Mutations in a minibinder against a Rhodobacterales ferritin-like domain protein

A tyrosine, able to offer both an aromatic face and a hydrogen bond, sits between a serine and an arginine on a helix of the target, a ferritin-like domain protein from Rhodobacterales. An 83-residue minibinder was modelled against this site.

Target sequence: MTVVNLDSDDLSILYDHALRDTMLTASYAMRFYLHAAQNASGDPLRSMMLSSVDRSRAEIDKMACVVQRLNNAPFHRDSLQDHSARDWVSLIDPKIATLRVRDLSIIISATTICKYLDARYTAMIEISERMNSEFRLDDMHNSRNVIRSCEADLRSLQETL

Starting binder sequence: MTEEQKERFREILRNLRSVARRYREDPASVSKVEAFDAAFDLFDFLFRSDDEEDLKKVVSEEMSEEEFKELLDDMRFFFFKHV

Predicted complex (target, then binder):
């Protein structure tokens, strides 16, 4: 192990911050998927975006339950991240006239989001392992696997355009 | 909170309240995207804010405590159930 063990209280604080950050990230992704579904022209892409909305909602709901159980803290979350990097709705460009190219643009953006979410779940898993905690570890691995599957599906769809 | 942040919060509160009222009167008048965006804006603002006292003060100027609880229920509905 190349990382010096942190105090268990410090690791728990880091876990709480990472969980809240992941929940927020999933919320920005959900917003993107909803707008993308509205702008998609191809039925397979639209269906995939709507399915991603449903998945994100379920995932956010699970994390919100965990945050509530951990939350005895006030509203002290303001400096955890810059949300401007996750305003992915701005990547949807309705001015692209060629519908196939517009769908391709959505797929490329959705793929970037999958990679970002993969990184967030990977961070959560890393922190949990350093805490020697099995709490929700299987759930986080499953969530990351679903994201990786979604990325593969996006790549397959991209190849048809 | 700066005065610009407080005014943004007032705008968010008023918009969600307006969207919720329209939805209750005619659900077809509010698209899923509009309802979600209104709910998301409140969720994001509350999630990122660290000034509970300023938040409470602004809310008390805009609506009753019971009205705010109803608005939070509307936020959760649009965010989790309606989409």
């Amino acid at each position: 192990m190349t990382v010096v063990n942190l105090d268990s209280d410090d690791l728990s604080i880091l876990y709480d911050h990472a969980l809240r950050d992941t929940m927020l990230t999933a919320s920005y992704a959900m917003r993107f998927y909803l707008h993308a579904a509205q702008n998609a022209s191809g039925d397979p892409l639209r269906s995939m975006m709507l399915s991603s909305v449903d998945r994100s909602r379920a995932e956010i709901d699970k994390m919100a339950c965990v945050v509530q159980r951990l939350n005895n803290a006030p509203f002290h979350r303001d400096s955890l991240q810059d949300h401007s990097a996750r305003d992915w709705v701005s990547l949807i460009d309705p001015k692209i006239a060629t519908l196939r190219v517009r769908d391709l643009s959505i797929i490329i953006s959705a793929t970037t989001i999958c990679k970002y979410l993969d990184a967030r779940y990977t961070a959560m898993i890393e922190i949990s392992e350093r805490m020697n905690s099995e709490f929700r570890l299987d759930d986080m691995h499953n969530s990351r696997n679903v994201i990786r599957s979604c990325e593969a599906d996006l790549r397959s769809l991209q190849e048809t355009l | 909170m700066t005065e610009e942040q407080k005014e943004r919060f007032r705008e968010i509160l008023r918009n969600l309240r307006s969207v919720a009222r329209r939805y209750r009167e005619d659900p077809a008048s509010v698209s899923k995207v509009e309802a979600f965006d209104a709910a998301f804006d409140l969720f994001d603002f509350l999630f990122r804010s660290d000034d509970e006292e300023d938040l409470k003060k602004v809310v008390s100027e805009e609506m009753s405590e019971e009205e705010f609880k109803e608005l939070l229920d509307d936020m959760r509905f649009f965010f989790f159930k309606h989409v």

Initially, binder helix 2 lay along the target from R20 to H35, with its D44 hydrogen-bonded to that tyrosine, Y28. Binder helix 4 reached target I60 and D61. All structures and binding effects described here were computed, and experiments might show something different.

(1) F79M replaced a helix 4 phenylalanine that grazed target S27, M30, R57 and I60. The predicted effect was neutral, and the mutation was not kept. Methionine only brushed M30, apparently exchanging one marginal contact for another.

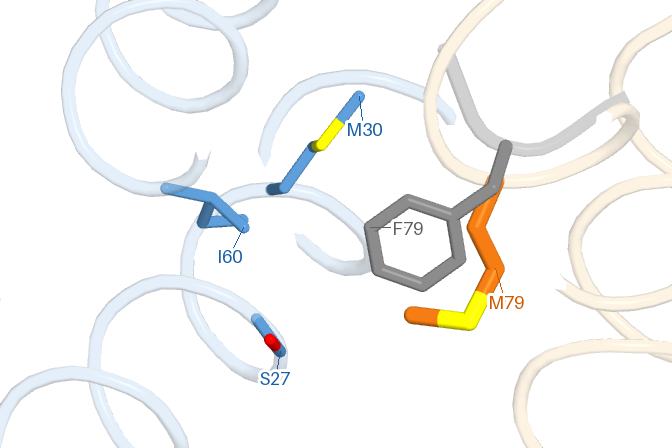
Binder F79M is shown near target S27, M30 and I60, with the old side chain gray, the new one orange and target residues blue. Throughout, dashed lines are the polar contacts of just the one model drawn; only those that persist from model to model count as bonds in the text.

(2) F36A removed a helix 2 ring resting against target M30, R31 and L34, while D50N neutralized a loop residue at the edge of target F75 and H76. The pair was expected to reduce affinity and was discarded. The mutant could not be placed reliably on the target. Lost hydrophobic packing was a plausible cause, although this mutant did not separate the two changes.

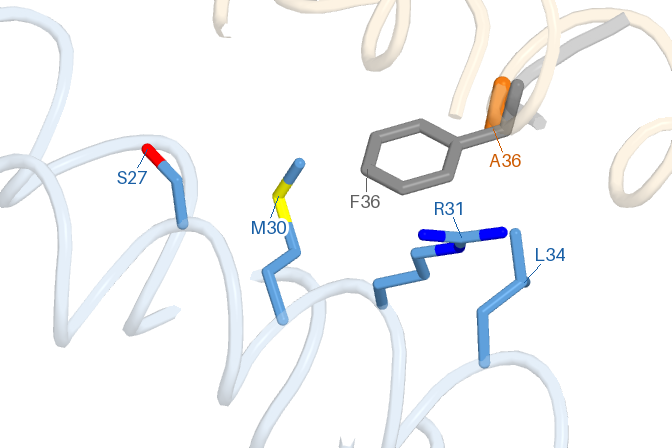
Binder F36A is shown with target S27, M30, R31 and L34.

(3) In helix 2, F43W enlarged a ring touching target M23, and D44E lengthened the acid bonded to target Y28. The predicted effect was positive, making this the best design so far. W43 covered M23, L24 and S27, while E44 kept the hydrogen bond, lay against Y28 and formed a salt bridge with target R86. Greater reach at either position may have outweighed the loss of binder D37's salt bridge to target R31.

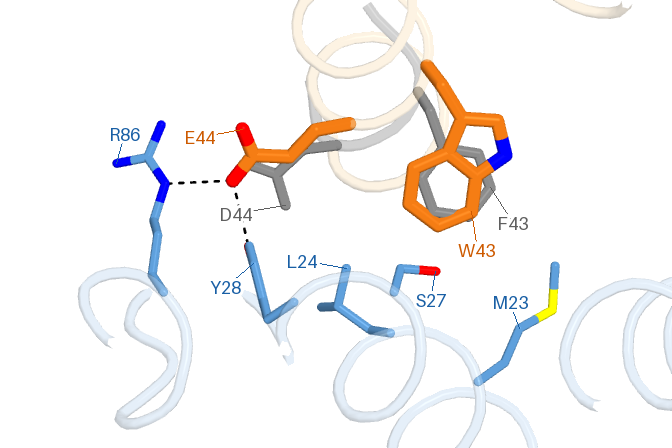
Binder F43W and D44E are shown with target M23, L24, S27, Y28 and R86.

(4) F77Y added a hydroxyl to a helix 4 ring with no lasting target contact. Predicted affinity was essentially unchanged, so F77 stayed. The tyrosine also made no stable contact, which probably explained the result.

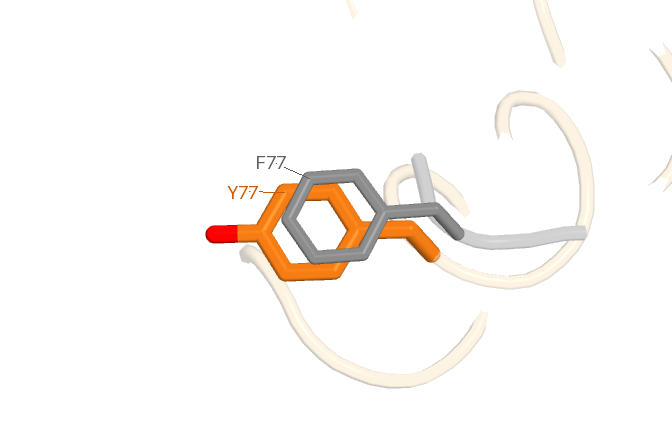
Binder F77Y is shown, with no target residue close enough to draw.

(5) V33H and W43Y altered helix 2, where valine met target L34, H35 and Q38, and tryptophan met target M23, L24 and S27. Together they were expected to reduce affinity greatly, and neither was kept. No dependable bound structure emerged. A polar ring may have fitted poorly in valine's place, or tyrosine may have covered too little nonpolar surface.

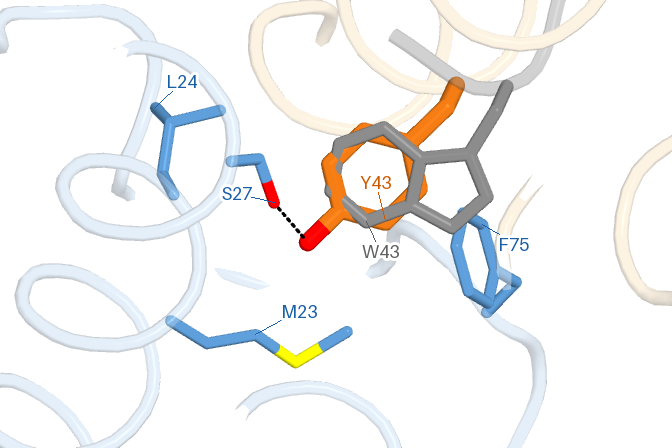
Binder W43Y is shown with target M23, L24, S27 and F75.

(6) F40H changed a helix 2 ring lying against target S27, Y28 and R31. It was expected to enhance affinity and was carried forward. Histidine stayed against S27 and Y28 and added a hydrogen bond to S27, suggesting that a smaller, polar ring suited this hydroxyl-bearing patch. Binder D37 regained its salt bridge to R31, while binder E44 lost its own to target R86.

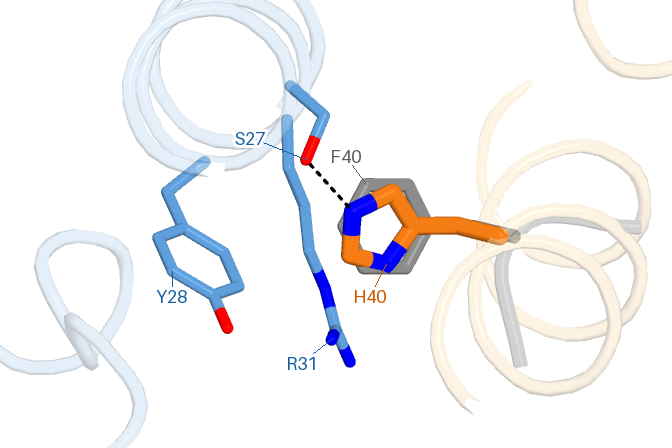
Binder F40H is shown with target S27, Y28 and R31.

(7) E44D shortened the acid bonded to target Y28, and F79L replaced a ring now resting on target I60. The predicted effect was strongly negative, and the mutant was dropped. D44 preserved the Y28 contacts, but L79 merely skimmed target M30, and binder F80 lost contact with target D61. Looser helix 4 packing may have contributed, though the shorter acid could not be excluded.

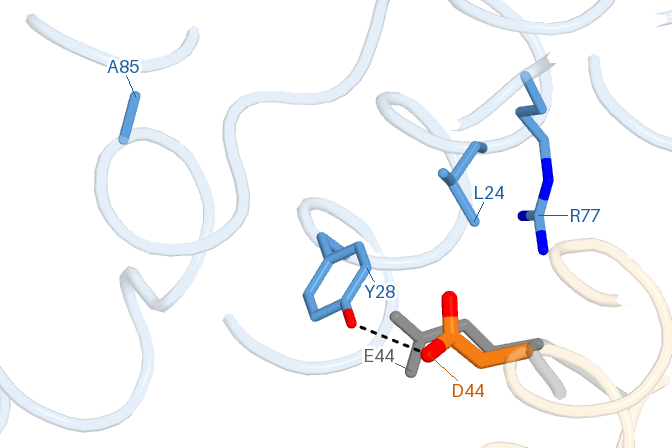
Binder E44D is shown with target L24, Y28, R77 and A85.

(8) D50N, now alone, changed the loop aspartate, which lightly touched target R77 and D78. No appreciable change in affinity was predicted, and D50 remained. Asparagine hydrogen-bonded to the R77 backbone and contacted target D78 and S79, without evident benefit. This result pointed toward F36A as the liability in mutant 2, albeit on a different background.

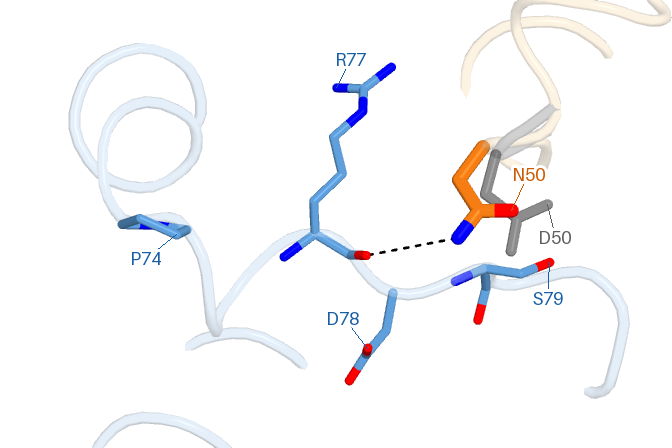
Binder D50N is shown with target P74, R77, D78 and S79.

(9) E52L replaced a helix 3 acid lacking any persistent target contact, and F79Y added a hydroxyl to the ring on target I60. A large reduction in affinity was expected, so both were rejected. L52 remained out of contact, while Y79 lay against target M30 instead of I60, and binder V83 lost target V53. Either a disturbed binder C-terminus or an indirect effect of removing the charge could have been responsible.

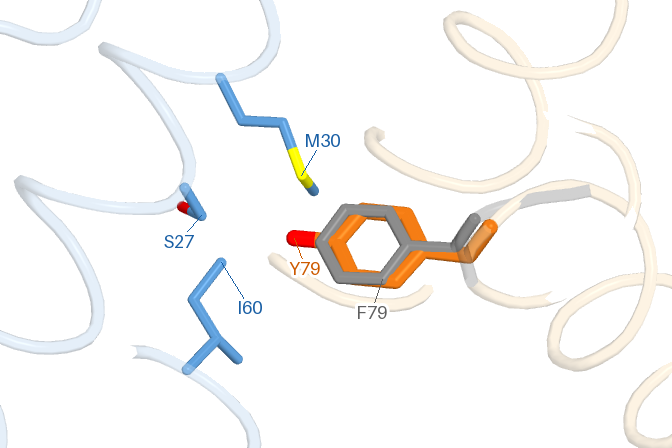
Binder F79Y is shown with target S27, M30 and I60.

(10) F36G removed the side chain seated against target M30, R31 and L34. Its predicted effect was strongly negative, and F36 was retained. Glycine kept only a faint contact with L34. As with alanine, the likely cost was an uncovered hydrophobic patch, and glycine's flexibility may also have destabilized helix 2.

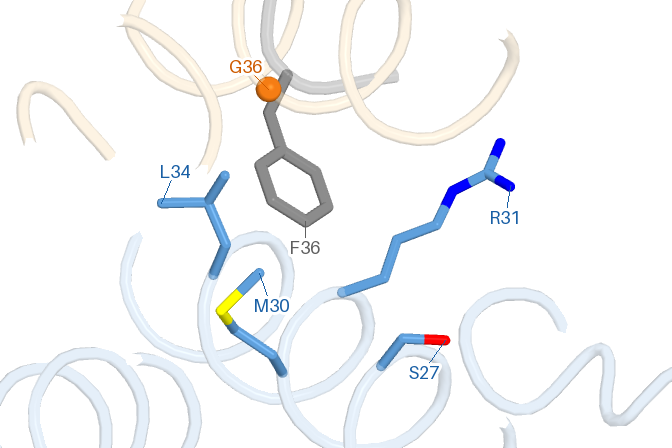
Binder F36G is shown with target S27, M30, R31 and L34.

(11) E44N shortened and neutralized the partner of target Y28, while F47W enlarged a helix 2 ring contacting target R20, M23 and L24. This combination was expected to reduce affinity and was set aside. N44 still engaged Y28, whereas W47 kept M23 but traded R20 and L24 for target V67. Binder R48 lost hydrogen bonds to Y28 and the target H83 backbone. Added bulk, lost charge or both may have mattered.

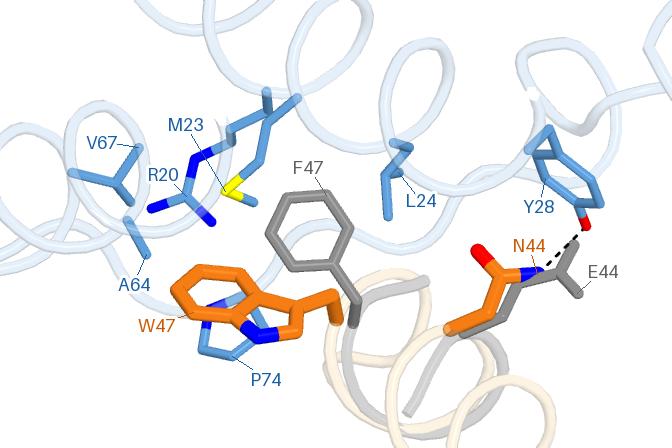
Binder E44N and F47W are shown with target residues including R20, M23, L24, Y28 and V67.

(12) F79M again replaced the ring on target I60, this time alongside binder H40, W43 and E44. The predicted effect was positive, and the mutant became the best design so far. Methionine only grazed target S27 and M30, so its own contacts did not explain the gain. Binder E44 recovered its salt bridge to target R86 amid other shifts, suggesting an indirect benefit unavailable in mutant 1.

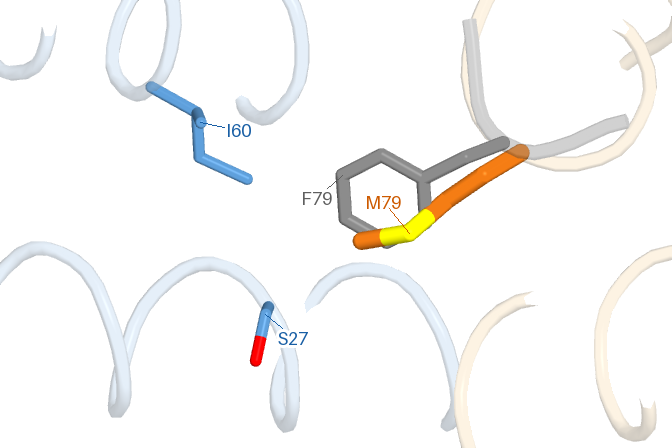
Binder F79M is shown with target S27 and I60.

(13) F47L and R48A shrank adjacent residues where helix 2 entered a loop. Phenylalanine had contacted target R20, M23 and L24. Arginine had touched target L24 and L80 and bonded to the L80 and Q81 backbones, but lay near the positively charged target R86. The pair was expected to enhance affinity, and both were adopted. L47 now met target F75, and A48 nestled against F75, H76 and R77. Binder F45 gained a backbone hydrogen bond to R77, and binder Q5 bonded to target D78. Smaller side chains probably let this target loop approach, and relief of charge repulsion may have helped.

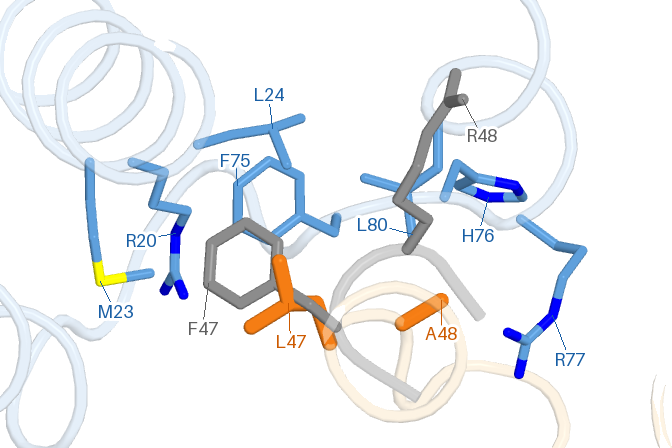
Binder F47L and R48A are shown with target R20, M23, L24, F75, H76, R77 and L80.

(14) M79V substituted a short, branched residue for the methionine skimming target S27 and M30. Predicted affinity fell sharply, and M79 stayed. The binding arrangement was too uncertain to assign contacts. Valine's low helix propensity may have unsettled helix 4, since such light contacts seemed insufficient to explain the loss.

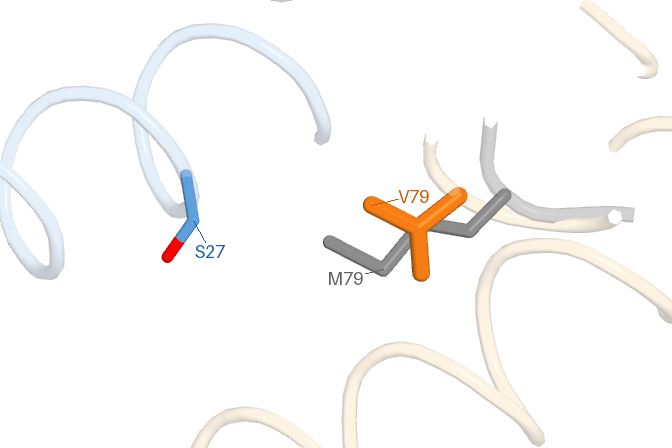
Binder M79V is shown with target S27.

(15) A48Y placed a large ring where alanine met target F75, H76 and R77. The predicted effect was negative, so alanine was kept. Tyrosine preserved those contacts and added target L80, but binder D37 and V83 lost packing against target H35 and M30, respectively. Bulk here may have shifted the far end of the interface.

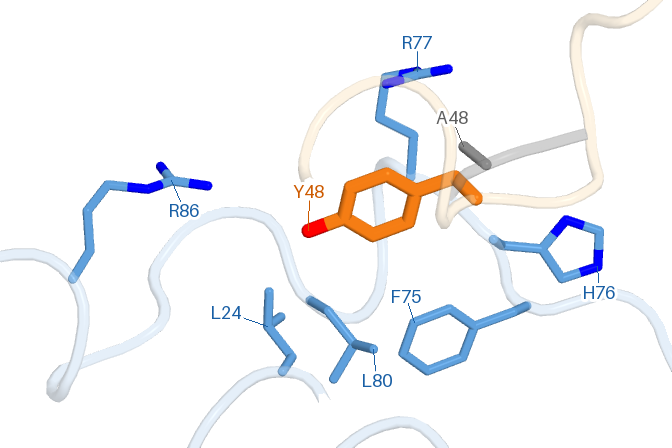
Binder A48Y is shown with target L24, F75, H76, R77, L80 and R86.

(16) D41N and E44Q converted helix 2 acids to amides. D41 had formed a salt bridge with target R31, and E44 with target R86 while also engaging target Y28. The mutant was expected to reduce affinity greatly and was discarded. N41 scarcely reached R31, Q44 bonded to target H83 instead, and binder Q5 and F45 lost their bonds to target D78 and R77. Lost charge pairing was the likely cause, though neither acid's share was isolated.

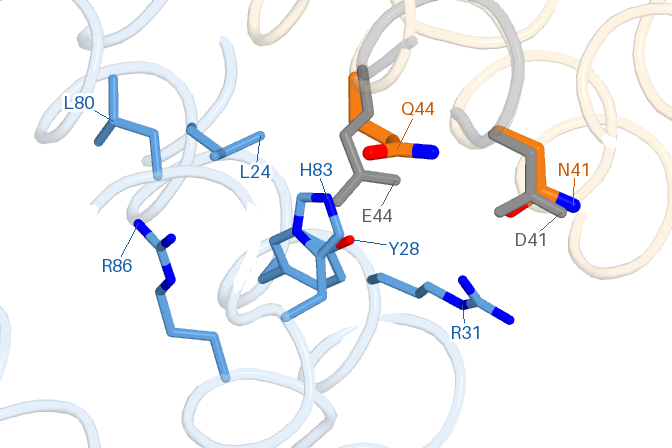
Binder D41N and E44Q are shown with target L24, Y28, R31, L80, H83 and R86.

Mutant 13 was the best design overall, carrying F40H, F43W, D44E, F47L, R48A and F79M. Its interface was modelled with confidence, and its predicted affinity was far above that of the starting design.

Final binder sequence: MTEEQKERFREILRNLRSVARRYREDPASVSKVEAFDAAHDLWEFLLASDDEEDLKKVVSEEMSEEEFKELLDDMRFFMFKHV

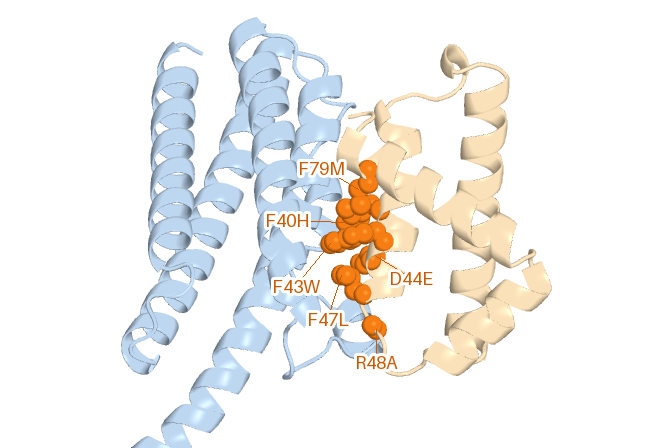
The final complex is shown with the target pale blue, the binder pale orange and side chains differing from the start as orange spheres.

The predictions favored an interface carried by binder helix 2, with hydrophobic V33 and F36 around target L34, a polar ring at position 40 beside target S27, and tryptophan at 43 over target M23. They also favored acids at 41 and 44 facing target R31 and R86, leucine at 47 and alanine at 48 against the target's F75 loop, and flexible methionine at 79 in helix 4. The preferences at 33, 41, 43, 44 and 47 rested on paired mutations only. The changes to avoid, by these predictions, were removing the ring at 36, neutralizing both acids, adding bulk at 48 and placing valine at 79.